Minibinder mutations against a TIGR02444 family protein

A tryptophan near the N-terminus stands out in this helical site, among leucines, isoleucines and many charged side chains. The target is a TIGR02444 family protein from Pelagibacterium lacus, possibly just one domain of it, and the binder has 83 residues. All structures and binding effects here are computed, and however reasonable they look, none has been measured.

Target sequence: MAMTLWDFALDVYRRPGVSQACLGLQDSAGVDVNVTLYILWRIAVRADQVGPADVEEADAAIAEWRARIVEPLRALRRGLKTGPSPAPNAETATLRGRIQAAEIDAEHIELDTLESLAPPASSGSLPQDEMKSEARKGLELVVRFYAGGALPDTVIGPIATLTEAL

Starting binder: MGRLFESIAKKLGLNARERRLLGAYIQVVLENDFDENEIEKSLEEARRRAKELVGDDLFDEFFDKYRDDLKQALHVVIAINDR

Predicted structure:
């Protein structure tokens, strides 16, 4: 059974540098991390051909969910660290943990939604060097989509880190 | 409860006692700000707090048995928390 997108995400996040690289793409180019993971999964696990339309379709499928569910939950979680009164205390830390659990559930739903867009899996796989080359190209497509066509120099390092971790 | 908890519990085939131990660990990981750059220290702190929370003398054995999966969960929660 081929690895699900959720399982792929869990697996790659334990690899050195991956979480920081994803954050770097988010912070420097406005990249959506789950769309990134989806594109990497399509290439590394599924051996799919990926183009600009795949990124556009992925973002379109989850953009409203991200804006109306994920981002508000994240904002609530972040806010509870410092207030408002009566936060922070032991009881509101428990509430904050429950909100983070809901945020993670929303992320999982988002990844499941993205996975549902993928075509039927091929039985093939790519040689590792070819897979990494395609992953780099895929990451560039994602960056260009979110950064309005640009590929800022600040993404070069994060892209290299992600491709090497695969 | 939550999808992360259920995903791990199902993957590992945990019994009722082990699910309670996992629940304490996940609760600690969600309730605290752990540091990706100090992952091994963070993992041991999460271990200590979860053991204290659940008060079950089999916690250390459970933790050692599933260390890699618990560490994986910690990585994911930290990554989301940093976003």
């Amino acid at each position: 059974m081929a690895m699900t997108l959720w399982d792929f995400a869990l697996d790659v996040y334990r690899r050195p540098g991956v979480s920081q690289a994803c954050l770097g793409l988010q912070d420097s180019a406005g990249v959506d991390v789950n769309v990134t993971l989806y594109i990497l999964w399509r290439i590394a696990v599924r051996a799919d051909q990926v183009g600009p339309a795949d990124v556009e379709e992925a973002d379109a499928a989850i953009a409203e969910w991200r804006a109306r569910i994920v981002e508000p939950l994240r904002a609530l979680r972040r806010g509870l660290k410092t207030g408002p009164s009566p936060a922070p205390n032991a009881e509101t830390a428990t509430l904050r943990g429950r909100i983070q659990a809901a945020e993670i559930d929303a992320e999982h739903i988002e990844l499941d939604t993205l996975e549902s867009l993928a075509p039927p899996a091929s039985s093939g796989s790519l040689p590792q060097d070819e897979m990494k080359s395609e992953a780099r190209k895929g990451l560039e497509l994602v960056v260009r989509f979110y950064a309005g066509g640009a590929l800022p120099d600040t993404v070069i390092g994060p892209i290299a880190t992600l491709t090497e971790a695969l | 409860m939550g999808r992360l908890f259920e995903s791990i519990a199902k993957k590992l085939g945990l019994n009722a006692r082990e699910r309670r131990l996992l629940g304490a660990y996940i609760q600690v990981v969600l309730e605290n700000d752990f540091d990706e750059n100090e992952i091994e220290k963070s993992l041991e702190e999460a271990r200590r707090r979860a053991k204290e929370l659940v008060g079950d003398d089999l916690f250390d054995e459970f933790f050692d048995k599933y260390r890699d999966d618990l560490k994986q969960a910690l990585h994911v929660v930290i990554a989301i928390n940093d976003r």

At the start, binder helix 1 meets target W6 and the stretch from D105 to D112, while helix 2 lies against T94 to A101. Helix 4 runs past target L10, Y13, R14 and I104, ending near R74, R77 and R78. Each round mutates the reference, the best design so far, and is compared with it.

Round 1 makes I80->T in binder helix 4, and the predicted effect is positive. Isoleucine rests against target E103 and I104. Threonine keeps the I104 contact and the backbone hydrogen bond to target R77 but leaves E103, and binder N81 loses its side-chain bond to R77. A smaller, more polar residue may suit this partly acidic spot. T80 enters the reference.

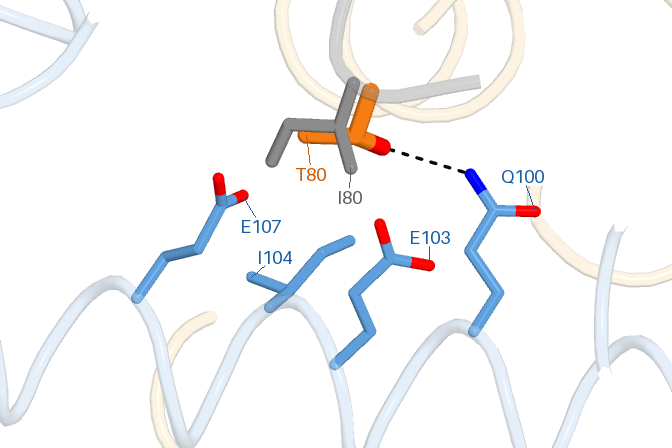
I80->T near target E103 and I104, with the old side chain gray, the new one orange and target residues blue. Dashes in these pictures mark polar contacts in a single prediction; some don't hold up in repeat predictions, and the text doesn't count them.

Round 2 combines K71->E and T80->Y in helix 4, with a negative predicted effect. K71 has no stable partner, and the glutamate only grazes target R14. Tyrosine keeps threonine's contacts and extends to target E107, while binder D33 gains a salt bridge to target R96. The added contacts do not explain the decline, and the reference stands.

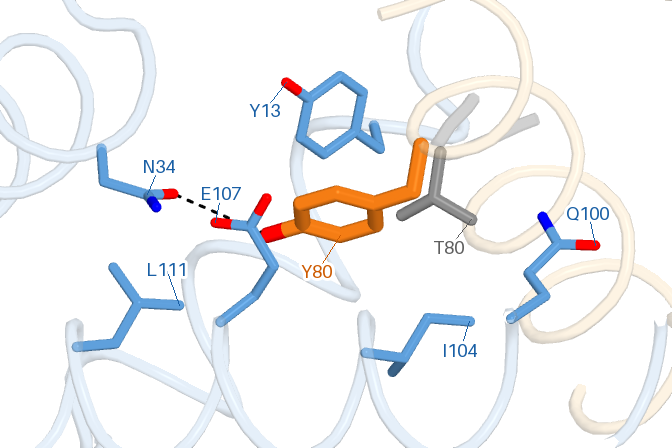
T80->Y with target Q100, I104 and E107.

For A79->G and R83->K at the binder's C-terminal end, round 3 predicts a strongly negative effect. Glycine nearly loses alanine's contact with target Y13, and it generally destabilizes helices. Lysine preserves arginine's salt bridge to target E107 and its contact with V33, but trades packing on Q26 for R74. Either mutation could be responsible, and both are dropped.

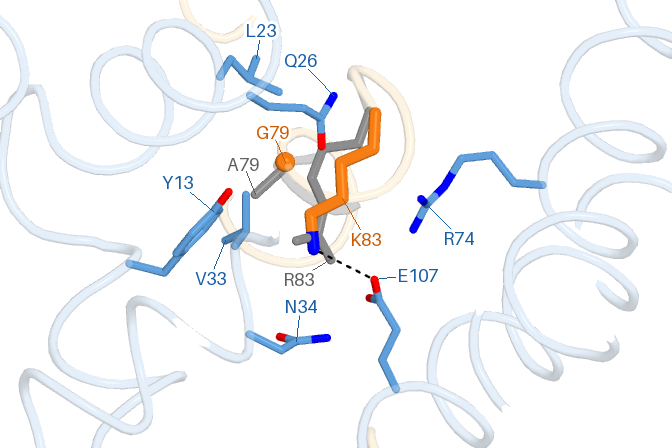
R83->K and A79->G with target Y13, Q26, V33, R74 and E107.

Round 4 introduces R3->P in helix 1 and L30->Y in helix 2. The predicted effect is negative. Proline touches target W6 but gives up arginine's backbone bond to D105, packing on I109 and salt bridge to D112. Tyrosine shifts the helix 2 contact from target G97 toward I104. The salt bridge from binder D33 to target K81 also disappears, suggesting a broader adjustment of the fit. Neither is kept.

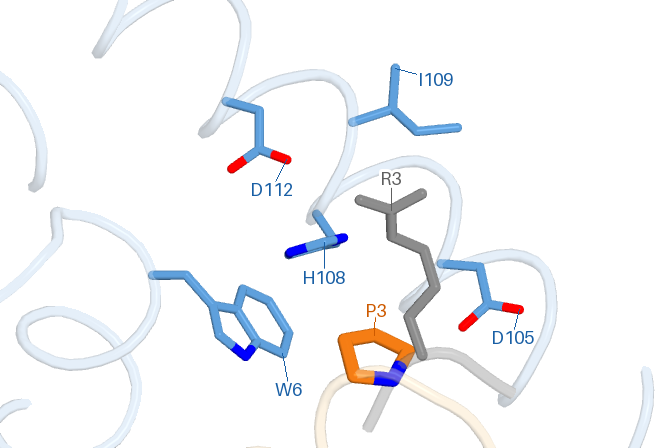
R3->P with target W6, D105, H108, I109 and D112.

N81->L and R83->Q, in round 5, also come out negative in the prediction. Leucine leans on target Q100 but cannot make asparagine's side-chain hydrogen bond to R96. Glutamine replaces the like-charge approach to target R74 with a hydrogen bond, yet loses the E107 salt bridge and the contacts with Q26 and V33. The lost polar pairings may outweigh that relief, so N81 and R83 stay.

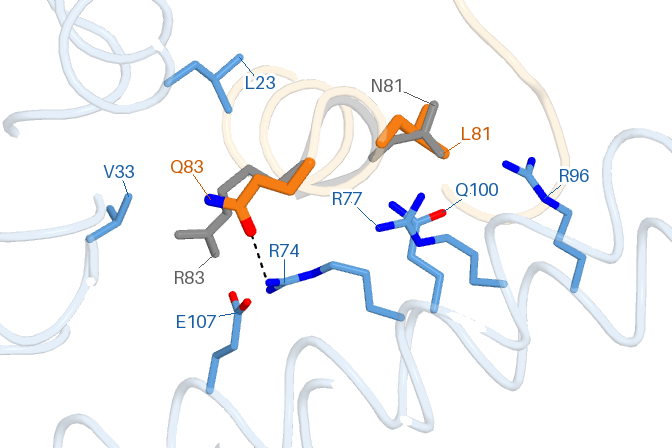
R83->Q and N81->L with target V33, R74, R96, Q100 and E107.

Round 6 tests T80->Y alone, and its predicted effect is negative. The ring again adds target E107 to the I104 contact. Tyrosine is therefore unfavorable by itself and could account for round 2. Threonine, which stays, outperforms both larger residues tried here, suggesting that bulk is unwelcome at this position.

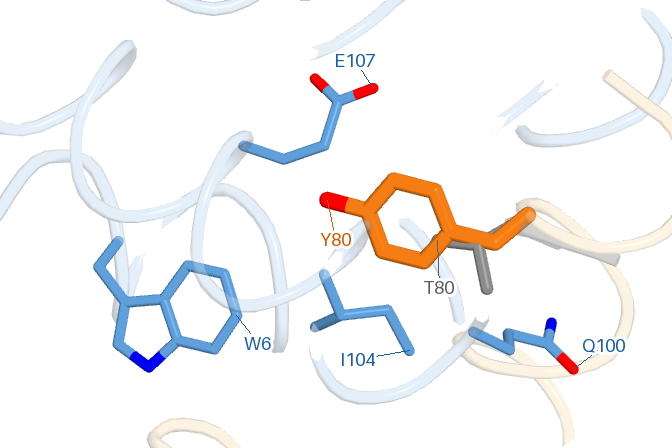
T80->Y with target W6, Q100, I104 and E107.

Round 7 pairs V77->L in helix 4 with R83->W at the terminus, for a negative predicted effect. Binder position 77 keeps its backbone bond to target Q100. Tryptophan spreads over target Y13, V33, R74 and E107, but has no charge to pair with E107. Binder R3 and L30 also lose touch with target I109 and A101, respectively. Aromatic surface seems a poor exchange for the salt bridge, though the leucine may contribute. Both are discarded.

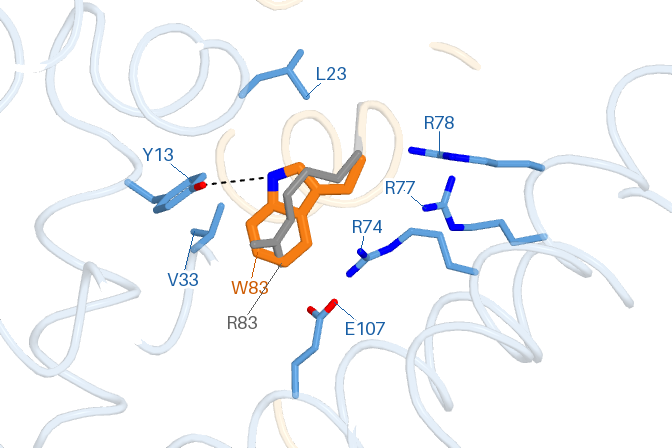
R83->W with target Y13, V33, R74 and E107.

A negative predicted effect follows from L4->D, the only mutation in round 8. Leucine in helix 1 lies against target W6. Aspartate instead contacts I104, hydrogen-bonds to H108 and, through the backbone, to D105, bringing two negative charges close. Binder S7 loses its bond to W6, and R3 comes away from H108 and I109. Uncovering the tryptophan and crowding an acid are both likely costs. L4 remains.

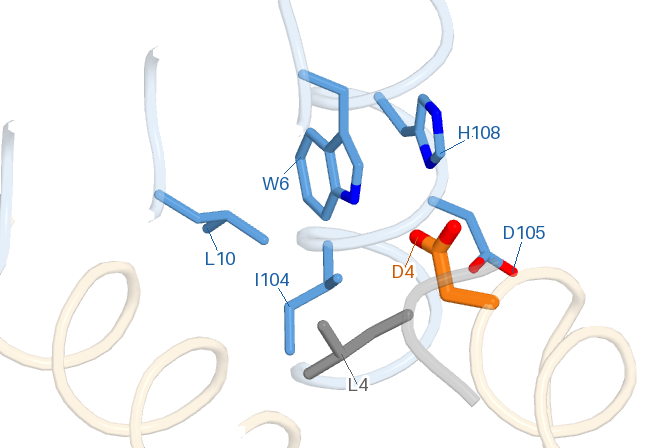
L4->D with target W6, I104, D105 and H108.

In round 9, E31->A in helix 2 and A79->E in helix 4 are predicted to have a negative effect. Alanine at 31 loses the contact with target T94 and just brushes A93. Glutamate at 79 stays against target Y13, hydrogen-bonds to it and reaches S19. Confining a charge there may cost more than the bond returns, but the mutations cannot be separated. The reference is unchanged.

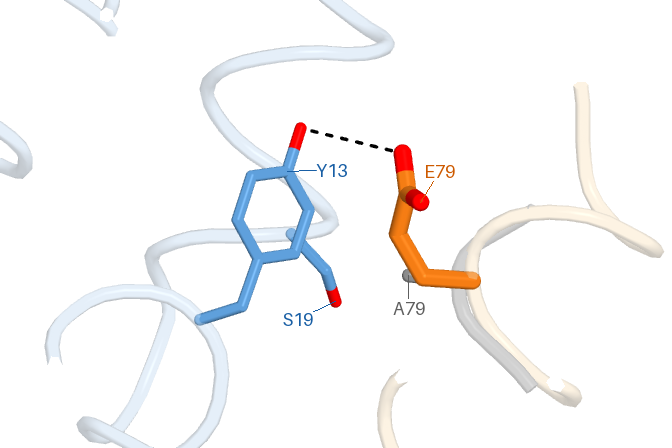
A79->E with target Y13 and S19.

Round 10 brings R3->M in helix 1 and H75->S in helix 4, and the predicted effect is neutral. Methionine retains the backbone bond to target D105 and the packing on D105, H108 and I109, losing only the D112 salt bridge. Serine keeps histidine's contact with target R14 but not Y13. Unless the mutations offset each other, a long side chain seems to matter more than charge at position 3. Neither is adopted.

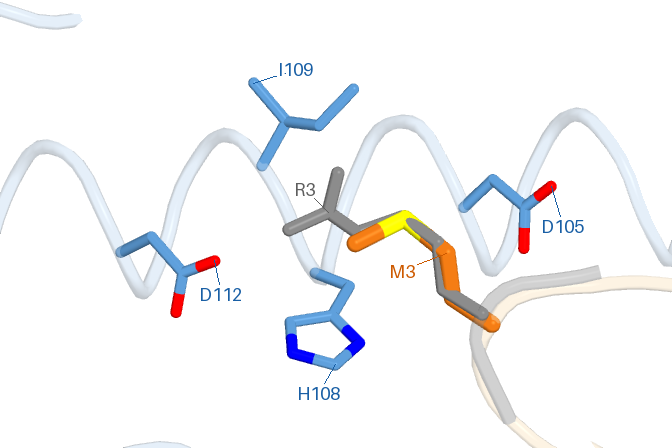
R3->M with target D105, H108, I109 and D112.

With R3->G and L4->A in round 11, the predicted effect is negative. Both positions make backbone bonds to target D105, but arginine's packing and salt bridge vanish, as do the contacts of binder L4 and S7 with target W6. Together with rounds 8 and 10, this suggests that helix 1 needs side chains large enough to cover this patch. R3 and L4 are retained.

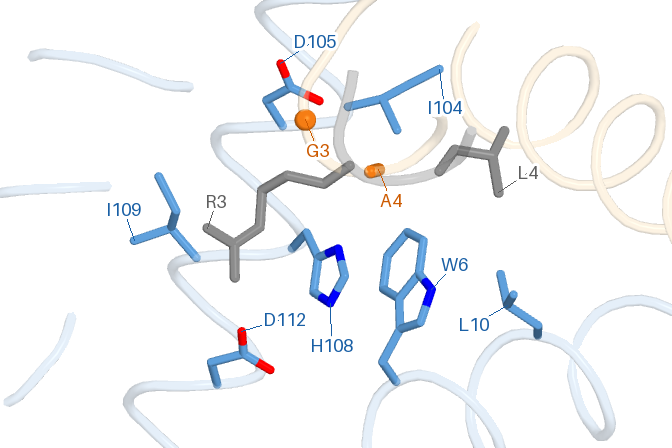
R3->G and L4->A with target W6, D105, H108, I109 and D112.

Round 12 makes K71->E and D82->N in helix 4, giving a positive predicted effect. Where lysine had no stable contact, glutamate now forms a salt bridge with target R14, and binder D68 gains one too. Position 82 only skims target Q20 and L23 before and after, while binder E36 gains a hydrogen bond to Q20. Acids around R14 are a plausible explanation, although E71 made no such bridge in round 2 and removing the charge at 82 may also help. Both join the reference.

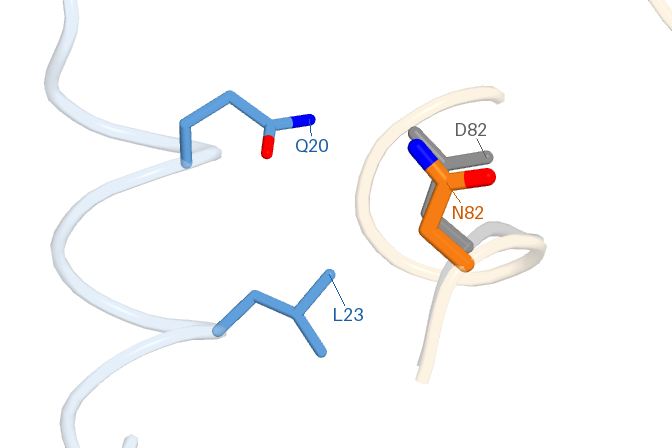
D82->N with target Q20 and L23.

For V29->A and E31->N in helix 2, the effect predicted in round 13 is positive. Position 29 has no lasting target contact in either form. Glutamate at 31 packs and hydrogen-bonds with target T94, whereas asparagine sits only lightly against A93, T94 and G97. The contacts do not explain the gain, and neither mutation is tested alone. Both are carried forward.

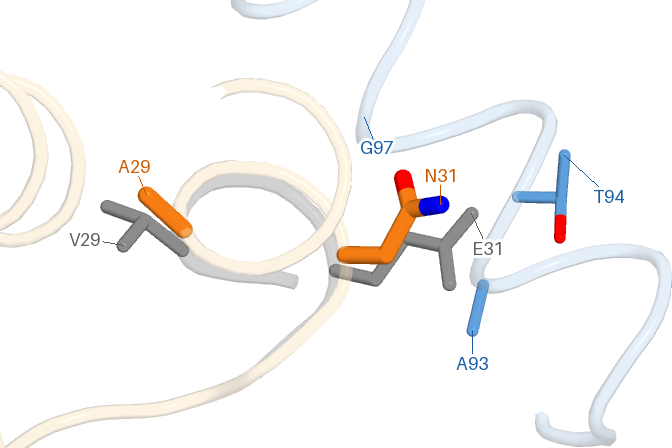
E31->N and V29->A with target A93, T94 and G97.

Round 14 tries E36->H in a binder loop and N81->E in helix 4. Their predicted effect is negative. Histidine exchanges a hydrogen bond to target S19 for bonding and packing with Q20. Glutamate at 81 replaces the neutral bond to target R96 with salt bridges to R77, K81 and R96. That apparent charge match leaves the decline unexplained, though exposed salt bridges often add little, and the histidine may be the cause. Neither is kept.

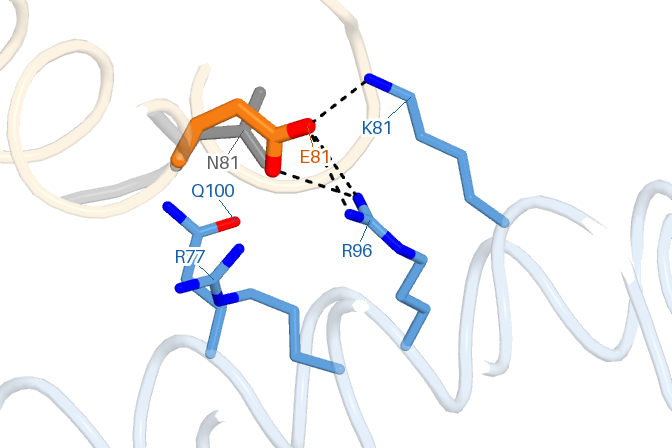
N81->E with target R77, K81, R96 and Q100.

L30->E in helix 2 and D68->Q in helix 4 give round 15 a strongly negative predicted effect. Leucine covers target G97, Q100 and A101, while glutamate holds only A101, placing a charge against a nonpolar surface. Glutamine at 68 hardly reaches target R14, and the salt bridges from both D68 and E71 are gone. Two separate patches are disrupted, so their shares are unknown. The reference stands.

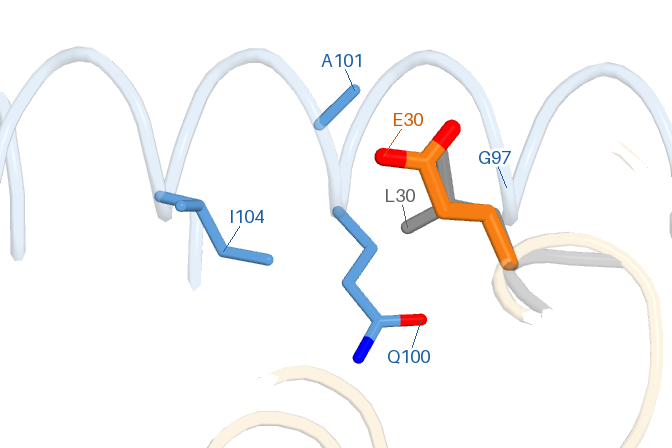
L30->E with target G97, Q100, A101 and I104.

The best design is the round 13 reference, carrying V29->A, E31->N, K71->E, I80->T and D82->N. Its predicted binding is far better than that of the start, and its interface is modelled with confidence.

Final binder: MGRLFESIAKKLGLNARERRLLGAYIQVALNNDFDENEIEKSLEEARRRAKELVGDDLFDEFFDKYRDDLEQALHVVIATNNR

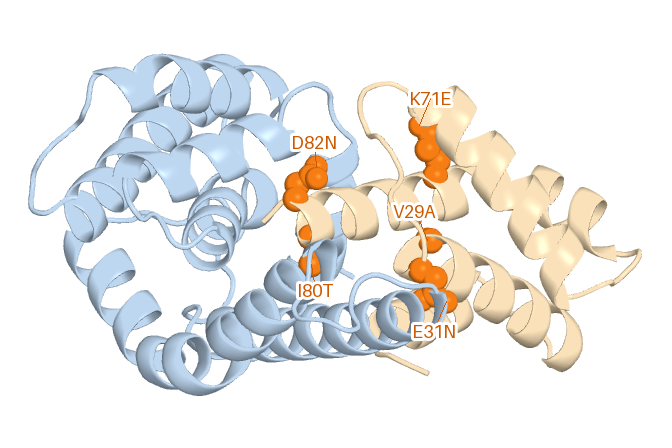
The whole final complex, with the target pale blue, the binder pale orange and side chains that differ from the start as orange spheres.

Against this target, the predictions favor a long side chain at binder position 3 along target D105, H108 and I109, with leucine at 4 and serine at 7 against W6. They favor leucine at 30 over target G97, Q100 and A101, and acids at 68 and 71 facing R14. Toward the binder's C-terminus, the preferred set is V76 on target L10, alanine at 79 on Y13, a small polar threonine at 80 on I104, asparagine at 81 bonding to R77 and R96, and arginine at 83 pairing with E107.

The clearest things to avoid are tyrosine at 80 and aspartate at 4, each unfavorable alone. Evidence from paired mutations also argues against shrinking positions 3 and 4, putting glycine or glutamate at 79, and replacing L30 or R83. Extra contacts, even salt bridges, do not reliably improve predicted binding here.